# Side-chain replacements in a minibinder against a PAS domain-containing protein

The target was a PAS domain-containing protein from Streptomycetaceae.

Target sequence: MSHPSPAAPEAAPPVPTGVGAAEWDLLTDSVRWSPEAYRLLGRDPLLGPLTLDQLPARLPEQDRPALRRLMTDVLVHGRARTGTVRILRPGGAPSTLRCAGRPVLDEDGRITALRLLLRAG

Starting binder sequence: MARKYEALKKAKTPEEVAEALRRFSGEGGDPAVLKALVRIVLYVEHEEAVEEFLRKTPGPVTFDDLPPEIQEALIKYFLER

Structure prediction before any mutation:
């Protein structure tokens, strides 16, 4: 058979099994979550991913400052940061997640996206 | 290349915080970061102001583009963290 159309650009690098990946592109405001990220965050993939401003509502109020500090440290200092948060689940106890955040840089060293890796804690 | 985070880490006054935040959004900085900080830090406590700002202001912003309520809230956040 003849060659197919050019393949779509490769998405973010693959992640280990059991790890969810979430990326918020800060230039375009687009958001991309891996399938495991939807599971870990308890969100129906048909609803699409949450924006950065929507994400804190999924945490107990007490945990929101820690998430904000993790993300602001990544964005302000341009360095990887780790932490633990809880995610509210419908009708159940919150789930604990370990989070690792890092900046995504362009070729000039400017931050263009925020990336989180998530796993069950 | 200057490290953007040192100015914010050292800032002790509202004016020093504002100047550090201008560096993130100004020439040679990371213009996409400031809008993300507004989303992360202020949405819950300043929902209407943030939502209106985001709706009306596409694309990257400078610190001086921010409404005064948002400027003051960001400065307060970084002084108190």
């Amino acid at each position: 058979m003849s060659h197919p159309s050019p393949a779509a650009p490769e998405a973010a690098p693959p992640v280990p099994t059991g790890v969810g990946a979430a990326e918020w592109d800060l230039l375009t405001d687009s958001v991309r979550w891996s399938p495991e990220a939807y599971r870990l965050l308890g969100r129906d993939p048909l609803l699409g991913p949450l924006t950065l401003d929507q994400l804190p509502a999924r945490l107990p109020e007490q945990d929101r400052p820690a998430l904000r500090r993790l993300m602001t440290d990544v964005l302000v200092h341009g360095r990887a940061r780790t932490g633990t948060v809880r995610i509210l689940r419908p009708g159940g106890a919150p789930s604990t997640l370990r989070c690792a955040g890092r900046p995504v840089l362009d070729e000039d060293g400017r931050i263009t996206a925020l990336r989180l890796l998530l796993r069950a804690g | 290349m200057a490290r953007k985070y040192e100015a914010l880490k050292k800032a002790k006054t509202p004016e020093e915080v504002a100047e550090a935040l201008r560096r993130f959004s100004g020439e040679g900085g990371d213009p996409a970061v400031l809008k993300a900080l507004v989303r992360i830090v202020l949405y819950v406590e300043h929902e209407e102001a943030v939502e209106e700002f985001l709706r009306k202001t596409p694309g990257p912003v400078t610190f001086d583009d921010l409404p005064p309520e948002i400027q003051e809230a960001l400065i307060k956040y970084f002084l108190e963290r």

All structures and outcomes here were computed, and none was confirmed by experiment.

## Ala32Phe and Arg39His

The first mutant combined Ala32Phe with Arg39His and ranked far lower than its parent, the starting design. In the binder's third helix, Ala32 had rested against target Leu26 and Leu27, while Arg39 formed salt bridges with target Asp29 and Asp53. The mutant could not be placed reliably on the target. Added bulk, lost charge or both may have been responsible.

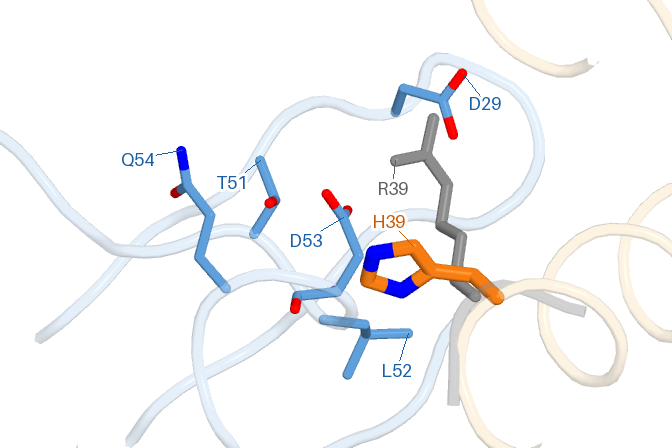
Arg39His laid onto the parent's pose, with the old side chain in gray, the new one in orange and target residues, including Asp29, Leu52 and Asp53, in blue. These views use one predicted model apiece and draw its polar contacts as dashes; the text follows the consensus of the predictions, so the two can differ.

## Ile40Tyr and Val41Asp

Together, Ile40Tyr and Val41Asp were predicted to impair binding severely. Ile40, in the binder's third helix, had nestled among target Leu52, Arg68 and Met71, and its neighbor Val41 had only grazed the target. No dependable complex emerged. A large ring and a new charge may have suited this mostly nonpolar patch poorly, but their effects could not be separated.

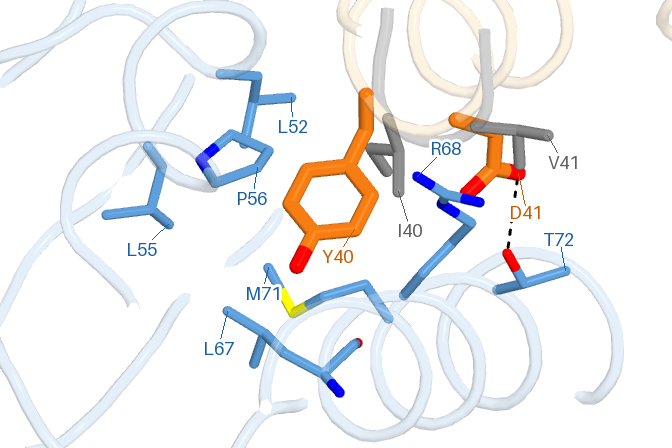
Ile40Tyr and Val41Asp near target Leu52, Arg68, Met71 and Thr72.

## Arg39Lys and Ile40Trp

The mutant carrying Arg39Lys and Ile40Trp was a poorer predicted binder. Lysine preserved the salt bridge to target Asp29 but gave up arginine's contacts with Leu52 and Asp53. Tryptophan reached further across the target, to Leu55, Pro56 and Leu67, while binder Phe24 lost touch with target Val76. The large ring may have gained its contacts at the expense of the overall fit.

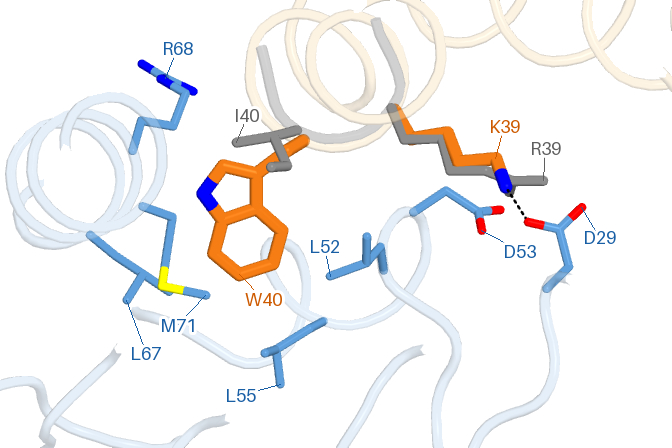
Arg39Lys and Ile40Trp with target Asp29, Leu52, Asp53, Arg68 and Met71.

## Leu37Asp

On its own, Leu37Asp ranked far lower than the parent. The leucine had projected from the binder's third helix onto target Thr72, Leu75 and Val76, and without it the binding arrangement became uncertain. Aspartate probably failed because it offered less nonpolar surface and would have had to shed water with no opposite charge to compensate.

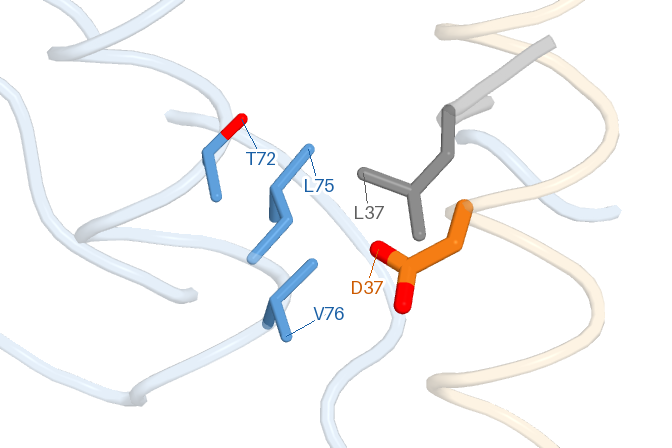
Leu37Asp facing target Thr72, Leu75 and Val76.

## Tyr5Phe and Val33Tyr

Pairing Tyr5Phe with Val33Tyr gave a much poorer predicted binder. In the parent, Tyr5 of the first helix lay against target Val76 and His77, and Val33 of the third helix met target Leu75 and Ile111. The mutant had no trustworthy placement. Crowding at position 33 seemed a likelier cause than removal of a hydroxyl at position 5, although neither replacement was tested alone.

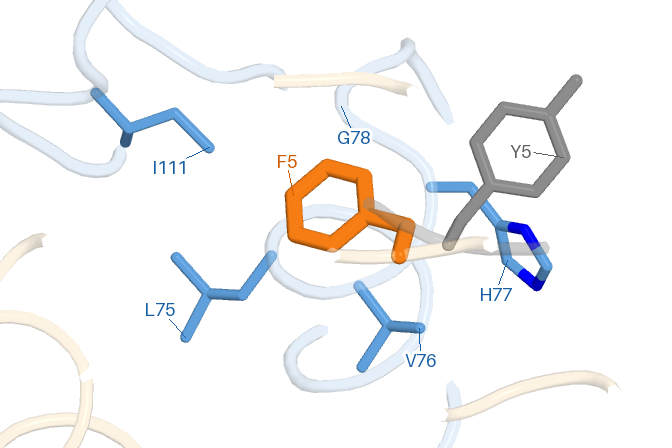
Tyr5Phe beside target Val76 and His77.

## Ala36Thr and Tyr77Phe

Ala36Thr with Tyr77Phe was predicted to impair binding greatly. In the binder's third helix, Thr36 retained contact with target Leu26 and added Leu75, but binder Val33 lost that same leucine, and binder Asp30 and Ala32 also lost packing. In the fifth helix, Phe77 still touched target Thr72 but lacked the hydroxyl to hydrogen-bond with it. Either crowding or the missing bond could have explained the drop.

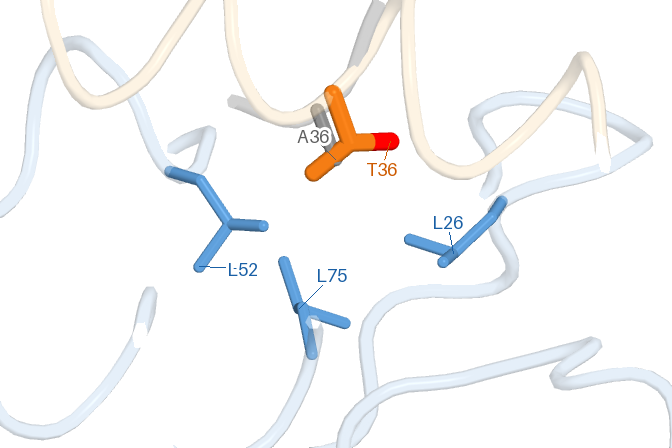
Ala36Thr among target Leu26, Leu52 and Leu75.

## Pro68Glu

The Pro68Glu mutant ranked about level with the parent and was not kept. Neither proline nor glutamate made a lasting contact with the target from this position in the binder's fifth helix. Binder Ala32 slipped away from target Leu27, apparently at little cost.

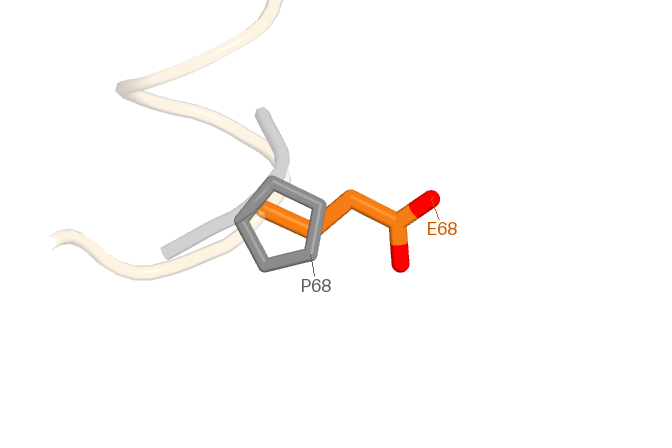
Pro68Glu, with no target residue near enough to be drawn.

## Leu8Tyr and Lys35Met

With Leu8Tyr and Lys35Met, the design ranked lower. Tyrosine in the first helix touched target Val76 as leucine had, while methionine in the third helix lost lysine's faint contact with target Asp29. Elsewhere, binder Met1 reached target Gly109, but binder Asp30 lost its hydrogen bond and packing with target Ile111. That indirect disturbance may have contributed to the decline.

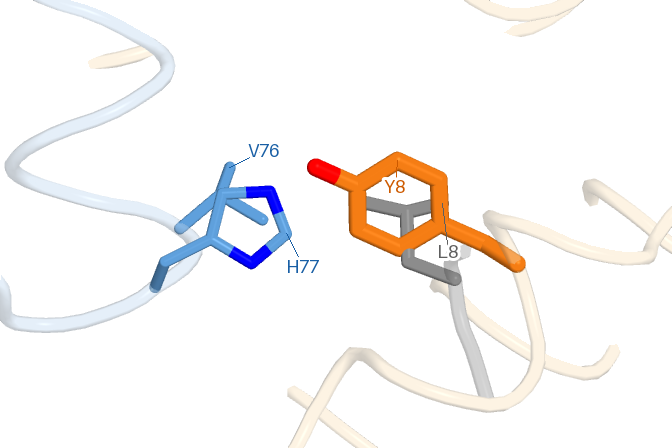
Leu8Tyr next to target Val76 and His77.

## Tyr5Ser and Arg39Tyr

The replacements Tyr5Ser and Arg39Tyr produced a poorer predicted binder. Serine stayed against target Val76 and His77 and even hydrogen-bonded to the histidine. Binder Tyr39 touched target Asp53 but, being neutral, could not reproduce arginine's salt bridges. The new hydrogen bond was apparently too little to offset the combined losses.

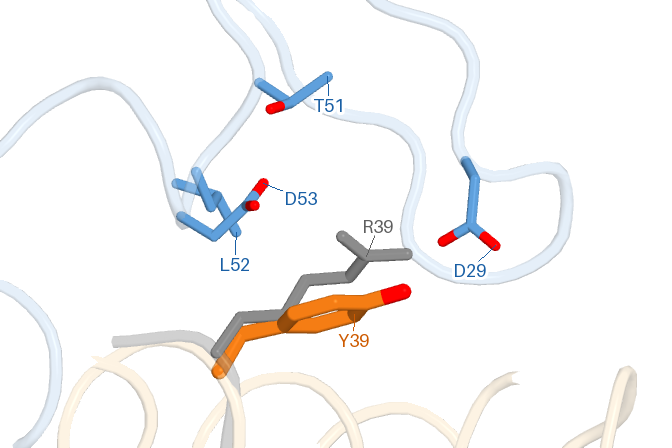
Arg39Tyr with target Asp29, Thr51, Leu52 and Asp53.

## Arg39Val and Ile40Val

Arg39Val plus Ile40Val left predicted binding essentially unchanged, so the starting design remained the parent. Binder Val39 touched target Leu52 and Asp53 without any salt bridge, and Val40 met target Arg68, Met71 and Leu75. Nearby, binder Ala36 gained contact with target Leu75, and binder Val41 gained a backbone hydrogen bond to target Arg68. Smaller side chains may have let the helix settle, making up for the lost charge.

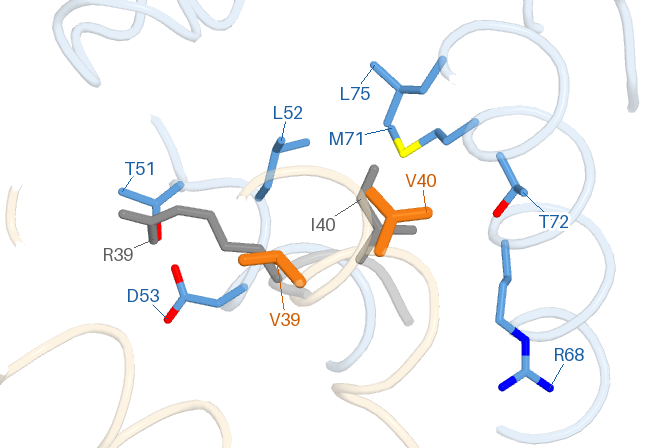
Arg39Val and Ile40Val against target Leu52, Asp53, Arg68, Met71 and Leu75.

## Lys9Asp and Gly29Asp

The mutant with Lys9Asp and Gly29Asp ranked higher and became the parent. Lys9, in the binder's first helix, had made no stable contact, whereas Asp9 touched target His77 and hydrogen-bonded to it, as a carboxylate readily does with a histidine ring. In the binder's loop, Asp29 simply kept glycine's backbone hydrogen bond to target Arg110. The contacts pointed to position 9, though this pair alone could not establish that.

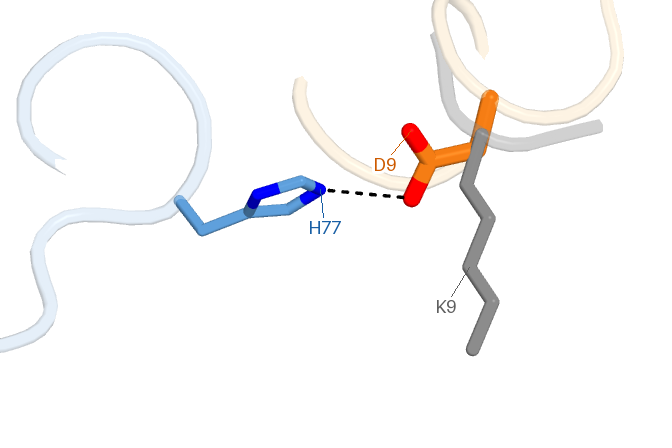
Lys9Asp beside target His77.

## Asp29Glu and Val33Met

Introducing Asp29Glu and Val33Met made a far poorer predicted binder than the new parent. Binder Glu29 only brushed target Arg110, with no backbone hydrogen bond, and binder Asp9 lost its packing against target His77. Met33 kept valine's partners, target Leu75 and Ile111. As with the earlier tyrosine, a larger residue at position 33 may have been hard to accommodate, but the loop replacement could also have mattered.

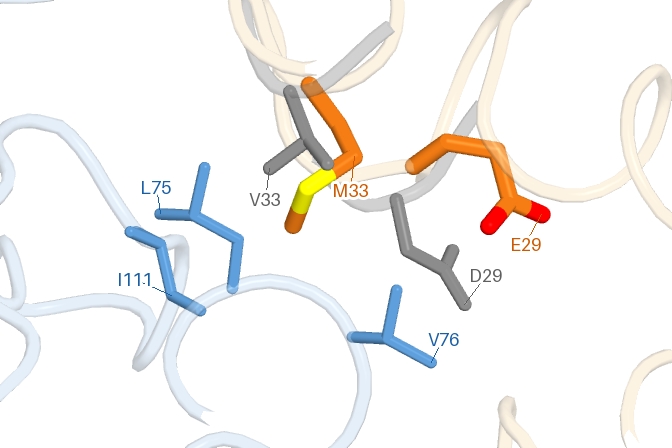
Asp29Glu and Val33Met, shown with target Leu75, Val76 and Ile111.

## Ile40Val and Tyr43Lys

Ile40Val and Tyr43Lys together were predicted to improve binding greatly, and both were carried forward. Tyr43, in the binder's third helix, had merely leaned on target Asp53, whereas lysine added a salt bridge to it. Binder Val40 kept target Leu52 and Met71 but released Arg68. Binder Ala36 again gained target Leu75, and binder Phe78 reached target Thr72. Charge pairing and a better seated helix may both have helped.

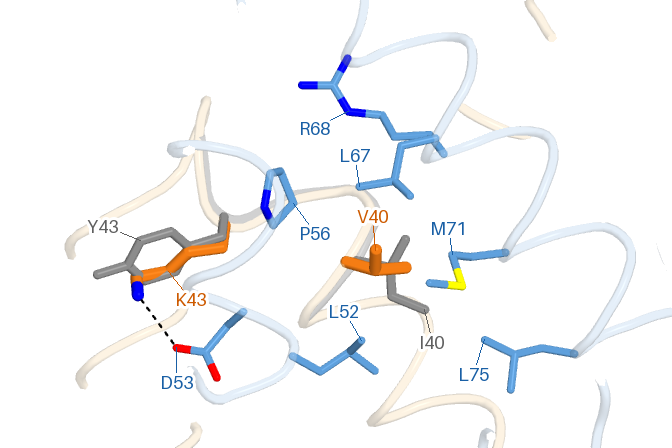
Ile40Val and Tyr43Lys with target Leu52, Asp53, Arg68 and Met71.

## Leu8Tyr and Val44Glu

Against this parent, the combination of Leu8Tyr and Val44Glu ranked far lower. Binder Tyr8 again stayed on target Val76. In the third helix, glutamate traded valine's nonpolar contact with target Pro56 for a salt bridge with target Arg68, which in turn lost its hydrogen bond and packing with binder Val41. The new charge may have diverted an already useful arginine, although Leu8Tyr had also appeared in an earlier lower-ranked mutant.

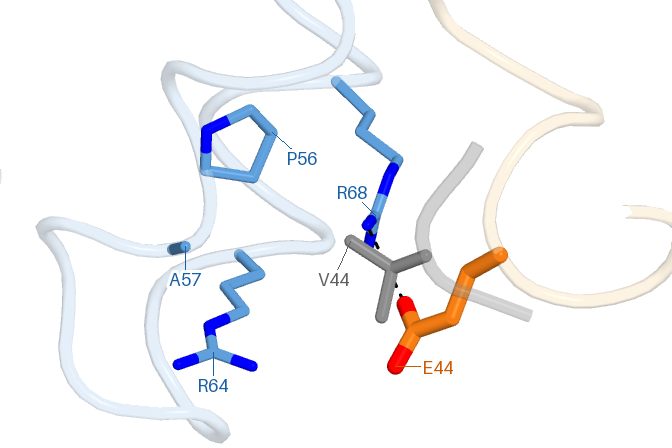
Val44Glu near target Pro56, Arg64 and Arg68.

## Asp29Gly

Asp29Gly, which restored the starting residue in the binder's loop, gave a better predicted binder and was kept. In the current parent, the aspartate had been only marginally in contact with target Arg110, and glycine recovered the backbone hydrogen bond. Its conformational freedom probably suited the loop. The result also suggested that the earlier paired gain had come from Lys9Asp.

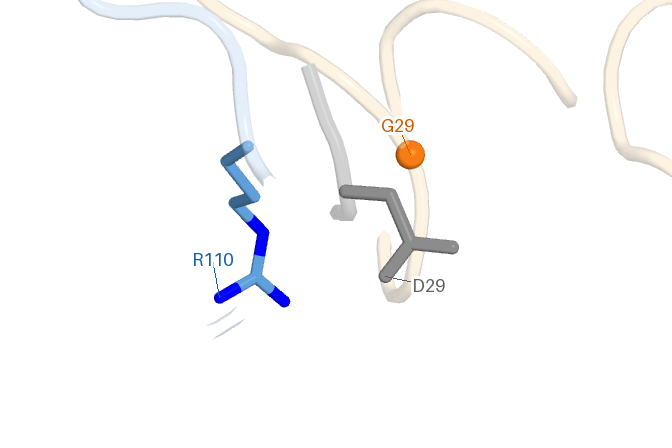
Asp29Gly next to target Arg110.

## Leu54Phe

The single replacement Leu54Phe was predicted to impair binding sharply. Leucine in the binder's fourth helix had touched target Asp53, but phenylalanine found no consistent partner. Binder Arg39 also stopped packing against target Leu52 and Asp53. Despite some new contacts elsewhere, the rigid ring seemed to disrupt the fit around this aspartate.

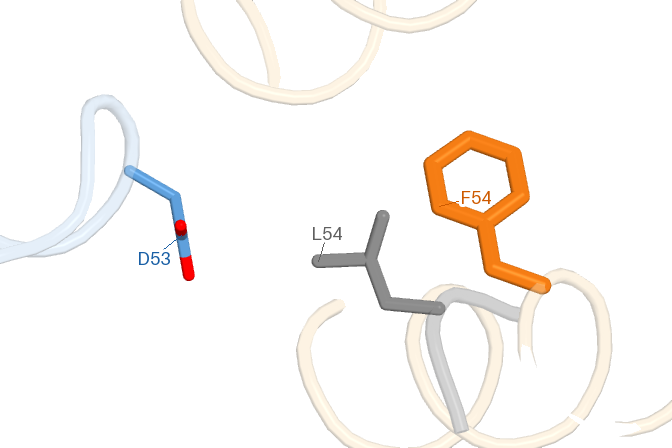
Leu54Phe near target Asp53.

## Lys43Trp

Lys43Trp ranked far below the parent. Tryptophan lay against target Pro56 and Arg64, abandoning lysine's salt bridge with Asp53, and binder Leu54 lost that aspartate too. A new salt bridge between binder Lys35 and target Asp29 did not compensate. This supported the inference that position 43 benefited more from positive charge than from aromatic surface.

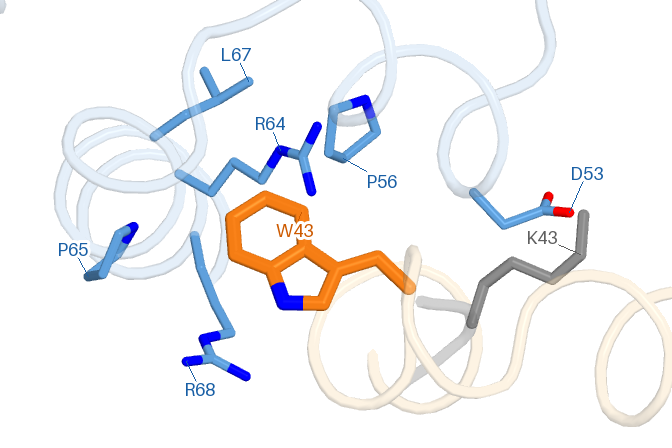
Lys43Trp with target Asp53, Pro56 and Arg64.

## Phe78Ile

The Phe78Ile mutant was a much poorer predicted binder. From the binder's fifth helix, phenylalanine had spanned target Thr72 and Val76, while isoleucine made no sustained contact. Hydrophobicity alone thus appeared insufficient, and the position probably needed the reach of the ring.

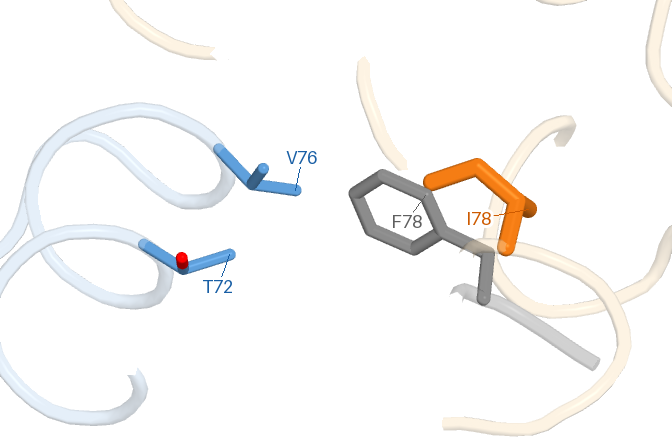
Phe78Ile opposite target Thr72 and Val76.

## Asp30Val

With Asp30Val, the design ranked far lower. Valine in the binder's loop still touched target Arg110 and Ile111, but it could not accept the hydrogen bond that aspartate had received from the Ile111 backbone. Losing this polar anchor was the likely cause, and it may also have accounted for the packing lost by binder Asp9, Arg39 and Leu54.

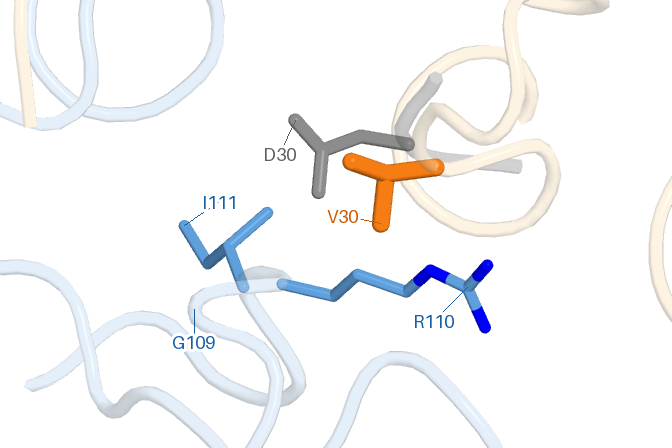
Asp30Val beside target Gly109, Arg110 and Ile111.

## The final design and what the predictions favored

The best design was the Asp29Gly mutant, which differed from the start by Lys9Asp, Ile40Val and Tyr43Lys. It ranked far higher than the start, and its interface was predicted with confidence.

Final sequence: MARKYEALDKAKTPEEVAEALRRFSGEGGDPAVLKALVRVVLKVEHEEAVEEFLRKTPGPVTFDDLPPEIQEALIKYFLER

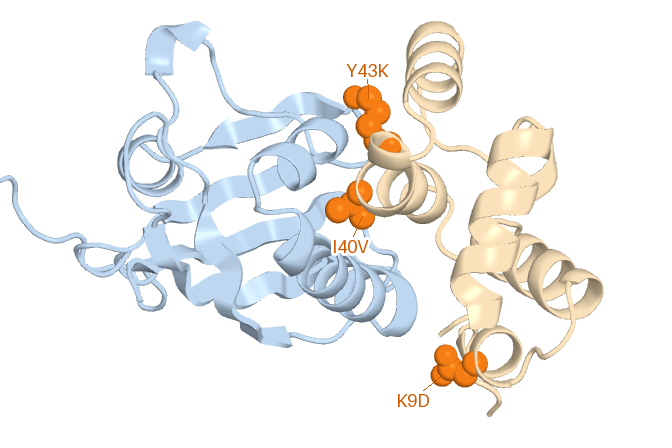
The final complex, with the target in pale blue, the binder in pale orange and the side chains from Lys9Asp, Ile40Val and Tyr43Lys as orange spheres.

The predictions favored a compact, nonpolar face on the binder's third helix, with Ala32, Val33, Ala36, Leu37 and Val40 covering target Leu26, Leu52, Met71 and Leu75. Beside it, binder Tyr5, Leu8, Phe24 and Phe78 surrounded target Val76, and binder Tyr77 hydrogen-bonded to target Thr72. Single replacements gave the clearest support for a hydrophobic residue at position 37, an aromatic ring at 78 and leucine over phenylalanine at 54.

Around that core, the predictions favored matched polar groups: binder Arg39 and Lys43 facing the acidic patch of target Asp29 and Asp53, binder Asp9 at target His77, and a loop with Gly29 and Asp30 hydrogen-bonding to target Arg110 and Ile111. They argued against a negative charge at binder position 37 and against losing the charge at 43 or the hydrogen-bond acceptor at 30. With less certainty, because the replacements came in pairs, they also disfavored added bulk at positions 8, 32, 33, 36 and 40 and acidic side chains at 41 and 44.